# Notes on a Helical Minibinder for a Response Regulator

The target is a response regulator from Arcobacteraceae, possibly a single domain of the full protein.

Target sequence: MTLLYVEDDDITREELEYFLEKKALKLIVAKNGQEGLELFKKHNPDLVITDIQMPVMDGIQMIKAIKEINPQVQTVIVTTFSDVEYLFEAIKLNISNYLTKPLNLYALNETLFSVSKNIFLEKENKEIFNTLKQYKDVVDERSIVSKDGIITYINEPFEKISGYKKDELLGKSHNIISHPNIDKNIFKDM

Starting binder sequence: MSEEEEEEQENNRFAFFLNQIARAARAGDSRQVTRILEEMSGTELEEIAERLWEAFERYLEENQ

Every structure and every change in binding described here was computed by a model that scores predicted interfaces; nothing was measured.

## Helix 3 at Phe88 and the inner face of helix 1

The first mutant carried one substitution, Ala55 to Ser, in helix 3 of the binder. Ala55 lay against the target's Glu85 and Phe88. If introduced, the predicted verdict for binding was no real change, so Ala55 stayed. Ser55 kept its contact with Phe88 and its side chain hydrogen-bonded to the backbone of Glu85. Serine is barely larger than alanine, which probably explains why so little shifted.

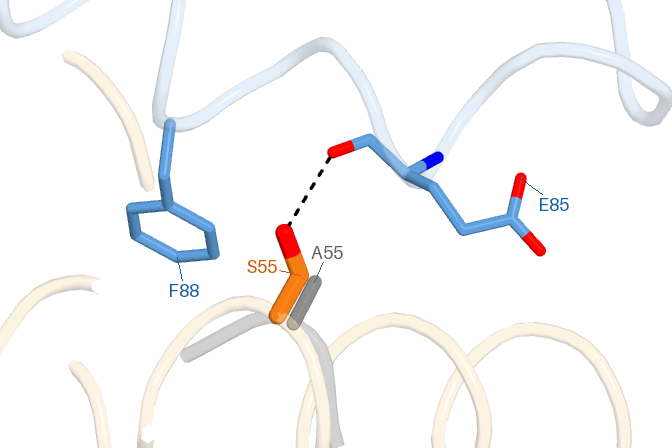
Close-up of Ala55 to Ser near target residues Glu85 and Phe88, with the old side chain in gray, the new one in orange and the target's residues in blue. Each close-up shows one of several predicted models, with close polar atoms joined by dashes; a bond that most other predictions lack is treated as absent in the text.

The next mutant combined Ala15 to Gln, Ala22 to Glu and Asn63 to Leu. In helix 1, Ala15 touched the target's Thr100, and Ala22 sat against Ile91 and Tyr98. Asn63, in helix 3, had no lasting contact. Incorporating the three together was predicted to reduce affinity by a large margin, and none was kept. The model could not place this mutant reliably, so its new contacts cannot be read. A charged Glu22 beside Ile91 is a likely contributor, but the three substitutions were not separated.

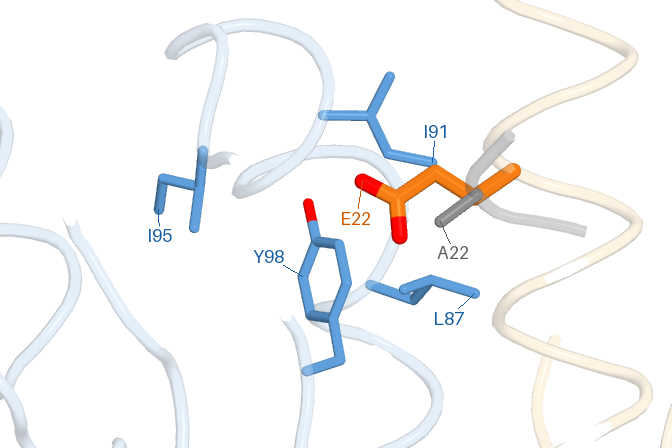
Close-up of Ala22 to Glu, laid onto the earlier design's pose, with target residues Leu87, Ile91, Ile95 and Tyr98.

Leu18 to Glu came alone. Leu18, in helix 1, made only light contact with the target's Thr79, Leu87 and Thr100. Put to the test, this mutant was expected to come out far behind the best design so far, and Leu18 was retained. Again no dependable pose emerged. The probable reason is that glutamate brought a negative charge to a spot beside nonpolar Leu87.

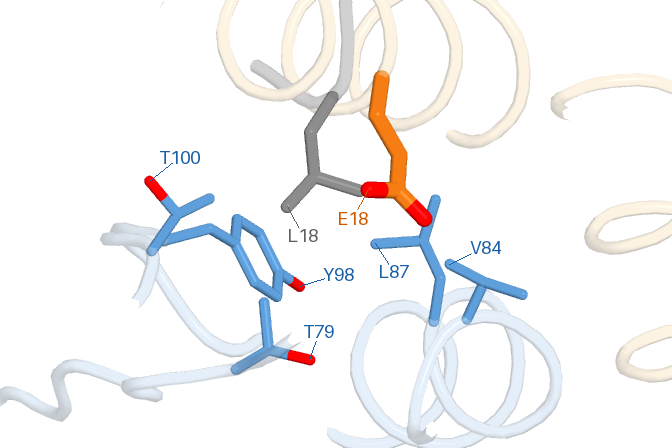
Close-up of Leu18 to Glu, laid onto the earlier design's pose, with target residues Thr79, Val84, Leu87, Tyr98 and Thr100.

## The outer side of helix 3 and the Asn104 end

Here Arg58 to Phe was examined. Arg58, in helix 3, only grazed the target's Glu85. Predicted binding was greatly diminished by the substitution, and Arg58 stayed. The pose was too uncertain to show what Phe58 did. One plausible reason is that a positive charge near acidic Glu85 was exchanged for a large nonpolar ring.

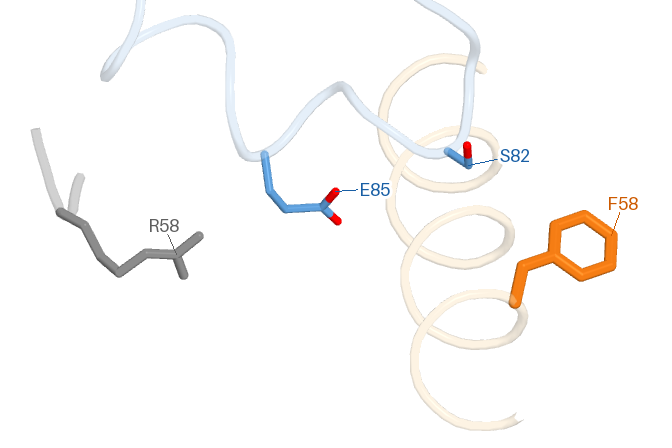
Close-up of Arg58 to Phe, laid onto the earlier design's pose, with target residues Ser82 and Glu85.

Asn12 to Arg was evaluated for its effect on binding to the target. Asn12, in helix 1, brushed against the target's Asn104. The computed call was neutral, and the substitution was not carried forward. Arg12 held no lasting contact with the target. Since Asn12 had contributed so little contact, there was probably little to lose.

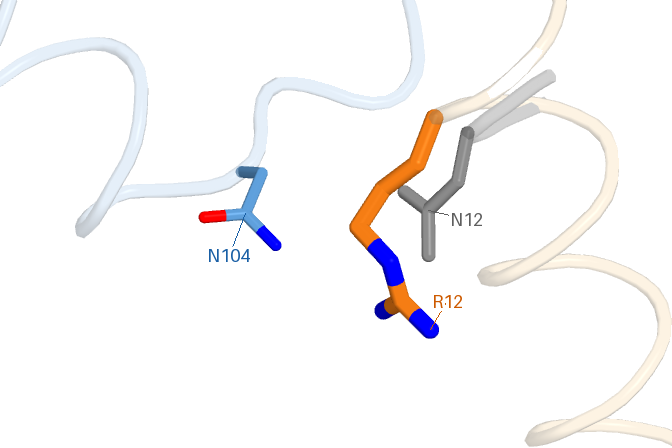
Close-up of Asn12 to Arg near target residue Asn104.

Another triple mutant joined Ala15 to Ile, Leu52 to Glu and Glu62 to Lys. Ala15 touched Thr100. In helix 3, Leu52 lay against the target's Val84 and Leu87, while Glu62 formed a salt bridge with Lys92. If introduced together, the predicted verdict was severe impairment, and all three were dropped. No trustworthy pose was available. Two of the changes look unfavorable on charge alone: Glu52 would face nonpolar residues, and Lys62 would face another lysine. The share of each remains unknown.

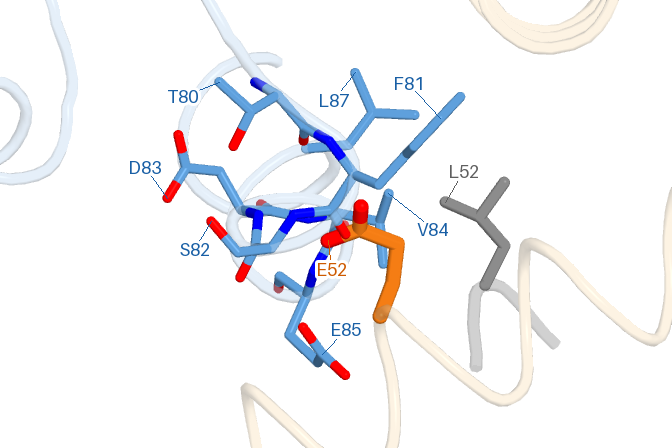
Close-up of Leu52 to Glu, laid onto the earlier design's pose, with target residues Thr80, Phe81, Ser82, Asp83, Val84, Glu85 and Leu87.

## Both ends of helix 1, with Tyr59 between

The next mutant paired Glu10 to Leu with Arg26 to Asn. Glu10, near the start of helix 1, rested on the target's Phe81. Arg26, near the helix's other end, lightly touched Ile91, Asn94, Ile95 and Ser96. Incorporating the pair was predicted to boost affinity, and both substitutions were carried forward. Leu10 still met Phe81, and Asn26 kept the same light contacts. A nonpolar side chain probably suits Phe81 better than a charged one, though the pair was never split.

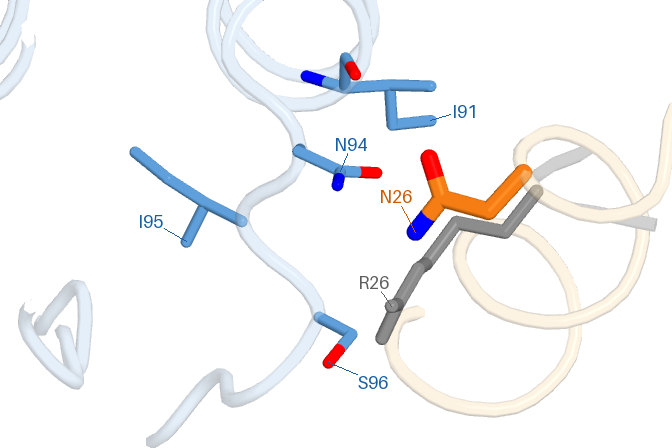
Close-up of Arg26 to Asn near target residues Ile91, Asn94, Ile95 and Ser96.

Tyr59 to His followed, in helix 3. Tyr59 covered the target's Phe88, Ile91 and Lys92. Put to the test, the mutant was expected to come out behind the best design so far, and Tyr59 was kept. His59 held on to Phe88 but lost Ile91 and Lys92. Histidine's smaller, more polar ring probably covered this patch less well.

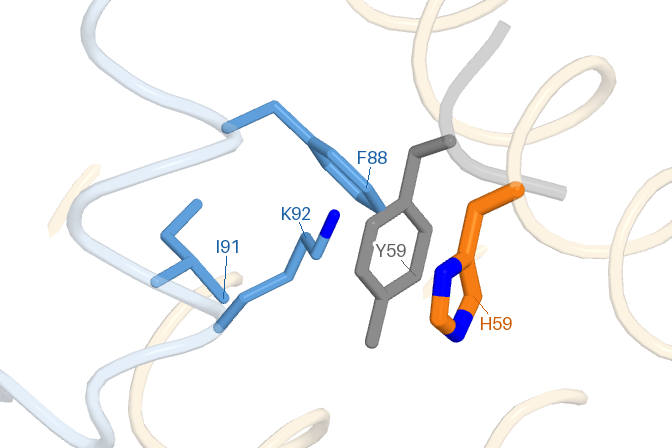
Close-up of Tyr59 to His near target residues Phe88, Ile91 and Lys92.

Here Ala22 to Gly was examined, with Ala22 still set against the target's Ile91 and Tyr98. Predicted binding was greatly diminished by it, and Ala22 stayed. Gly22 lost Tyr98 and only skimmed Ile91, Ile95 and Ser96. Elsewhere, the side chain of Arg51 no longer hydrogen-bonded to the backbone of Phe81. Glycine has no side chain to fill the space and tends to loosen a helix, which may account for the size of the drop.

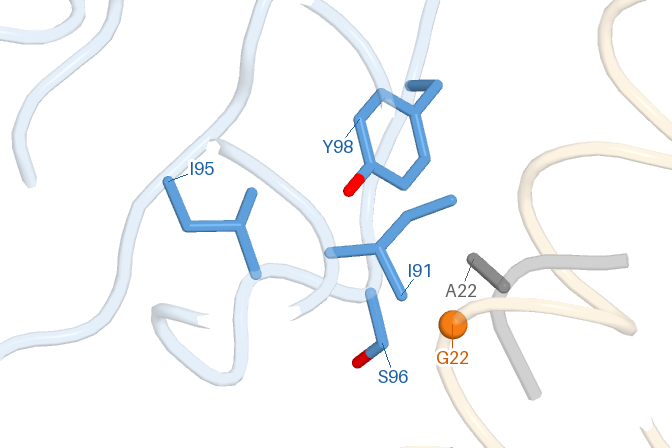
Close-up of Ala22 to Gly near target residues Ile91, Ile95, Ser96 and Tyr98.

## The Asn94–Ser96 loop and the Thr100 strand

Asn26 to Ile was evaluated for its effect on binding. Asn26 had only light contacts with the target's Ile91, Asn94, Ile95 and Ser96. The computed call was favorable, and Ile26 was carried forward. It settled firmly against Asn94 and Ser96. Its larger nonpolar side chain probably filled this edge better, and this time the substitution stood alone.

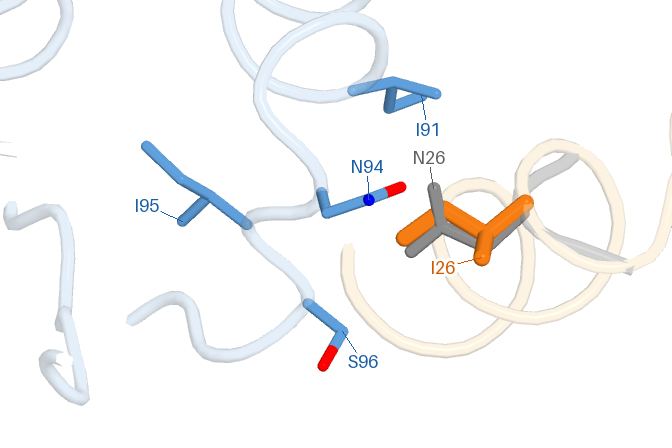
Close-up of Asn26 to Ile near target residues Ile91, Asn94, Ile95 and Ser96.

A triple mutant then brought Asn12 to Gln, Ile26 to Arg and Gln32 to Arg. Asn12 now hydrogen-bonded to the target's Asn104, Ile26 lay on Asn94 and Ser96, and Gln32, in helix 2, had no lasting contact. If introduced, the predicted verdict was severe impairment, so none was kept. Gln12 only grazed Asn104. The side chain of Arg26 hydrogen-bonded to the backbone of Ile95 but gave up its packing on the loop. That single bond may not have repaid the lost nonpolar contact, though the blame cannot be assigned within the trio.

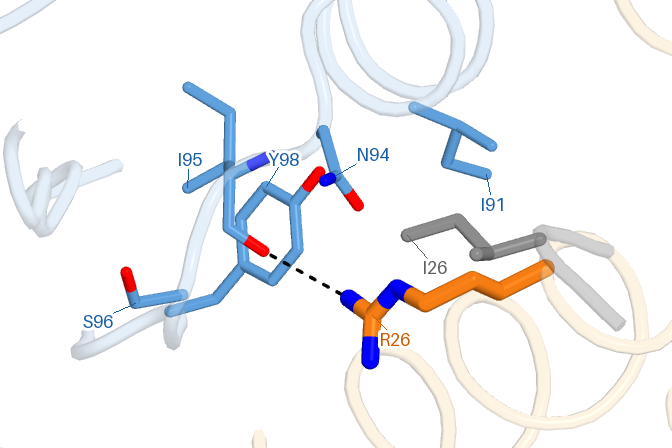
Close-up of Ile26 to Arg near target residues Ile91, Asn94, Ile95, Ser96 and Tyr98.

The following mutant held Asn11 to Arg, Asn12 to Gln and Phe14 to Leu, all in helix 1. Asn11 hydrogen-bonded through its backbone to the target's Thr100 and through its side chain to the backbone of Lys101. Asn12 bonded to Asn104, and Phe14 touched Thr80, Phe81, Val84 and Thr100. Incorporating all three was predicted to boost affinity, and all were carried forward. Arg11 kept the backbone bond to Thr100 and reached Phe81 and Pro102. Gln12 merely brushed Asn104, and Leu14 lost only Thr80. Arginine's longer side chain probably helped it reach Pro102, but the gain belongs to the set.

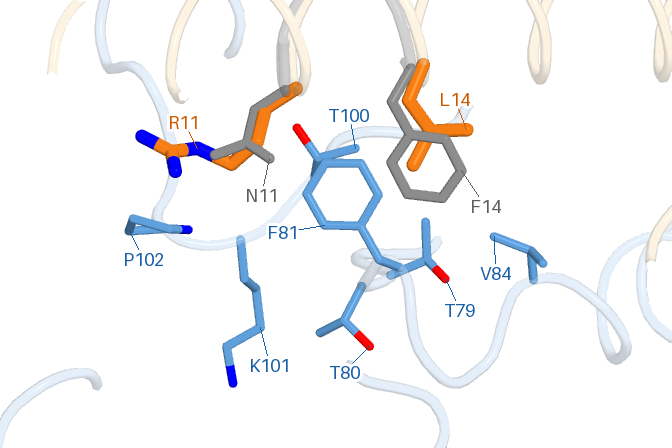
Close-up of Phe14 to Leu and Asn11 to Arg, with target residues Thr79, Thr80, Phe81, Val84, Thr100, Lys101 and Pro102.

## The middle of helix 1 and Arg51

Next came Leu14 to Phe, Leu18 to Glu and Arg51 to Thr. Leu14 touched the target's Phe81, Val84 and Thr100, and Leu18 now sat on Leu87 and Tyr98. Arg51, in helix 3, formed a salt bridge with Glu85, hydrogen-bonded through its side chain to the backbone of Phe81, and touched Val84. Put to the test, the mutant was expected to come out far behind the best design so far, and all three were dropped. The pose was unreliable. Glu18 had already fared badly alone, and Thr51 could not keep the salt bridge, so either may have contributed.

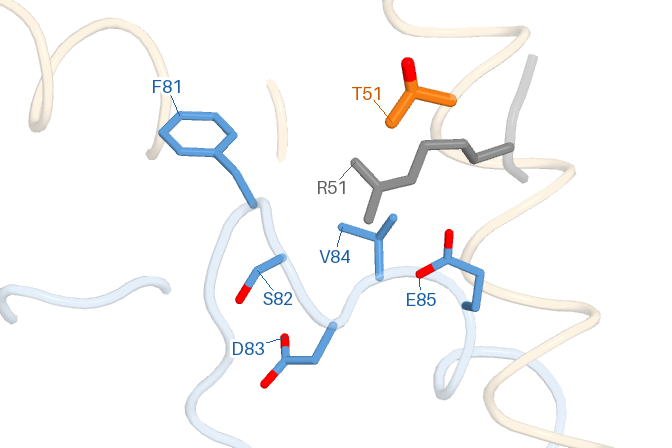
Close-up of Arg51 to Thr, laid onto the earlier design's pose, with target residues Phe81, Ser82, Asp83, Val84 and Glu85.

Here Ala15 to Ser and Ala22 to Met were examined together. Ala15 lightly touched the target's Tyr98 and Thr100, while Ala22 rested on Ile91 and Tyr98. Predicted binding was greatly diminished by the pair, and both alanines stayed. No reliable pose was found. Methionine was probably too large for the space at position 22, but Ser15 was not tested apart from it.

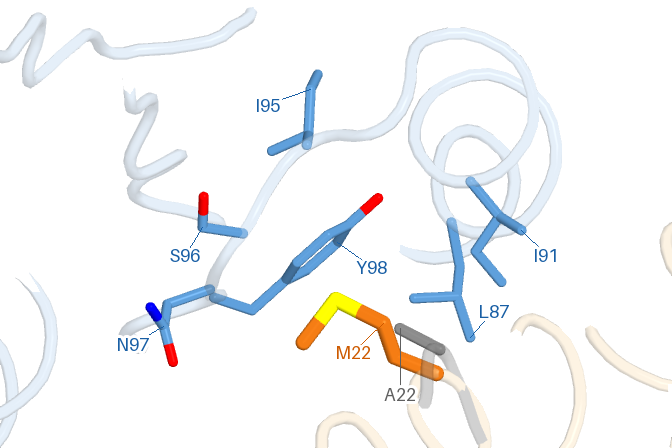
Close-up of Ala22 to Met near target residues Leu87, Ile91, Ile95, Ser96, Asn97 and Tyr98.

Leu18 to Glu and Arg51 to Thr were then evaluated without any change at position 14. Leu18 and Arg51 had the same contacts as before. The computed call was strongly unfavorable, and neither was kept. The pose was again untrustworthy. The loss therefore did not require Phe14; a buried charge and a missing salt bridge remain the likely reasons, with Arg51 still not isolated.

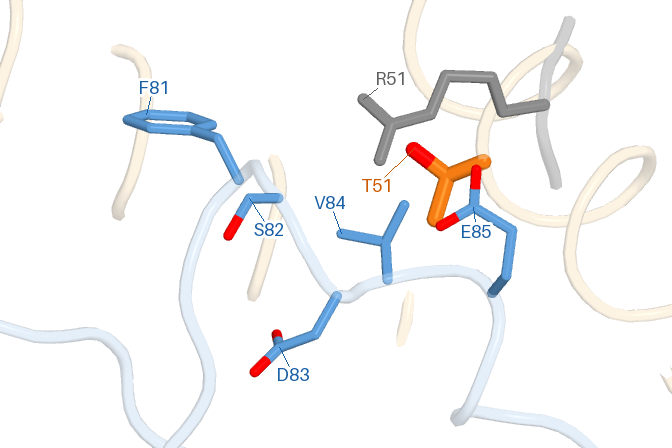
Close-up of Arg51 to Thr in the double mutant, laid onto the earlier design's pose, with target residues Phe81, Ser82, Asp83, Val84 and Glu85.

## Positions 14, 22 and 26

One mutant reversed two earlier changes: Leu14 to Phe and Ile26 to Asn. Leu14 touched the target's Phe81, Val84 and Thr100, and Ile26 lay on Asn94 and Ser96. If introduced, the predicted verdict was impairment, so Leu14 and Ile26 remained. Phe14 made the same three contacts, while Asn26 fell back to light ones. The backbone bond from Arg11 to Thr100 also disappeared. Loss of nonpolar contact at position 26 is the likelier reason, since position 14 kept its partners.

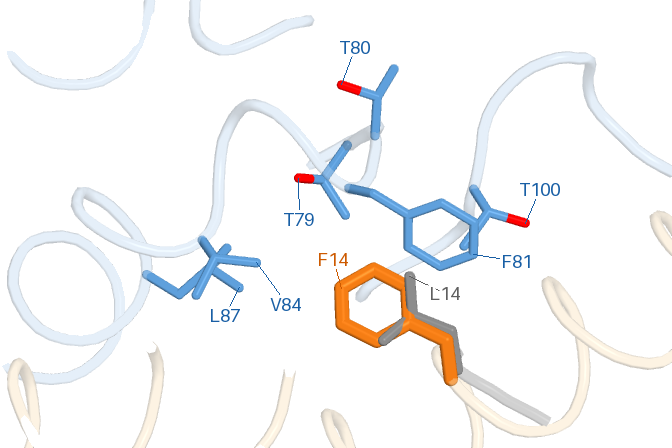
Close-up of Leu14 to Phe near target residues Thr79, Thr80, Phe81, Val84, Leu87 and Thr100.

Another double mutant joined Ala22 to Val and Ile26 to Glu. Ala22 sat against the target's Ile91 and Tyr98, and Ile26 against Asn94 and Ser96. Incorporating both was predicted to reduce affinity sharply, and neither was kept. Val22 actually added Leu87 to its contacts, so those do not explain the drop. Glu26 merely grazed Ile95, and trading a nonpolar side chain for a charged one probably hurt.

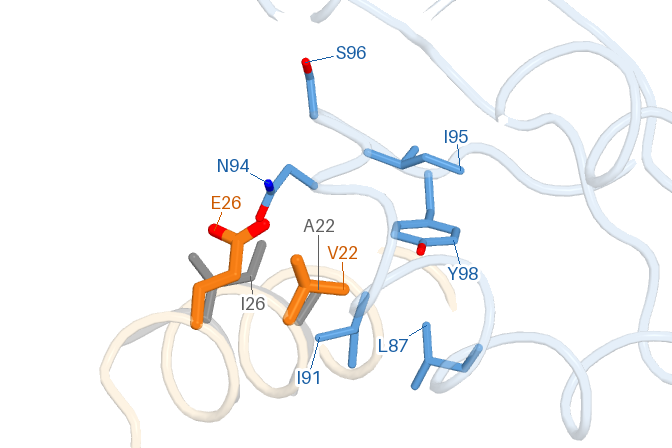
Close-up of Ala22 to Val and Ile26 to Glu, with target residues Leu87, Ile91, Asn94, Ile95, Ser96 and Tyr98.

## The whole interface

The overall best was the mutant that introduced Arg11, Gln12 and Leu14 on top of Leu10 and Ile26. It was predicted to bind far better than the starting design, with a confidently modelled interface.

Final binder sequence: MSEEEEEEQLRQRLAFFLNQIARAAIAGDSRQVTRILEEMSGTELEEIAERLWEAFERYLEENQ

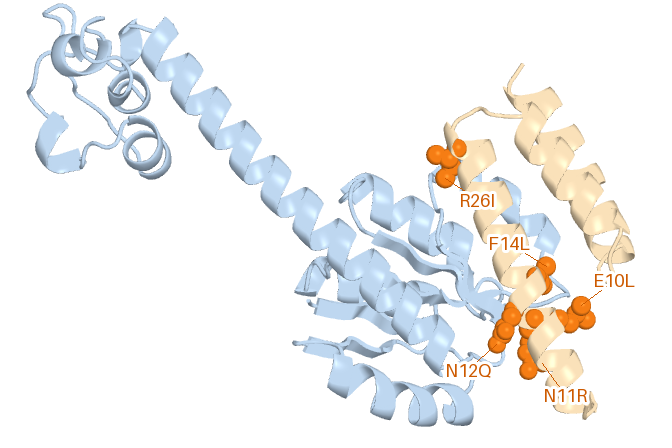
The whole final complex, with the target in pale blue, the binder in pale orange and the side chains that differ from the start as orange spheres.

## What this target wants from a binder

The predictions favored a nonpolar stripe along helix 1. Leu10 and Leu14 met the target's Phe81, Leu18 met Leu87 and Tyr98, and Ile26 closed the edge at Asn94 and Ser96. Position 18 should stay nonpolar: glutamate failed there alone and in company. At position 26, isoleucine beat asparagine in a clean comparison, while arginine and glutamate appeared only in mutants that fared far worse. Leucine at positions 10 and 14 arrived in successful sets, so its own value is less certain.

Position 22 favored alanine. Glycine alone was strongly unfavorable, and valine, methionine and glutamate all sat in failing combinations. Position 15 also looked best left as alanine, though no replacement was tested alone.

In helix 3, Tyr59 suited Phe88, Ile91 and Lys92 better than histidine did, and Arg58 was worth keeping near Glu85. The contacts also support Leu52 on Val84 and Leu87, Arg51 paired with Glu85, and Glu62 paired with Lys92, but these three were changed only alongside others. Glu62 also lay near the target's Glu89, a like charge that may offset some of its benefit.

Positions 12 and 55 were more forgiving: Arg12 and Ser55 each left predicted binding about level. Overall, the predictions favor nonpolar side chains against Phe81, Leu87 and the Asn94–Ser96 edge, a small alanine by Ile91 and Tyr98, and charges only where an opposite charge waits. They advise against placing acidic groups in the nonpolar stripe.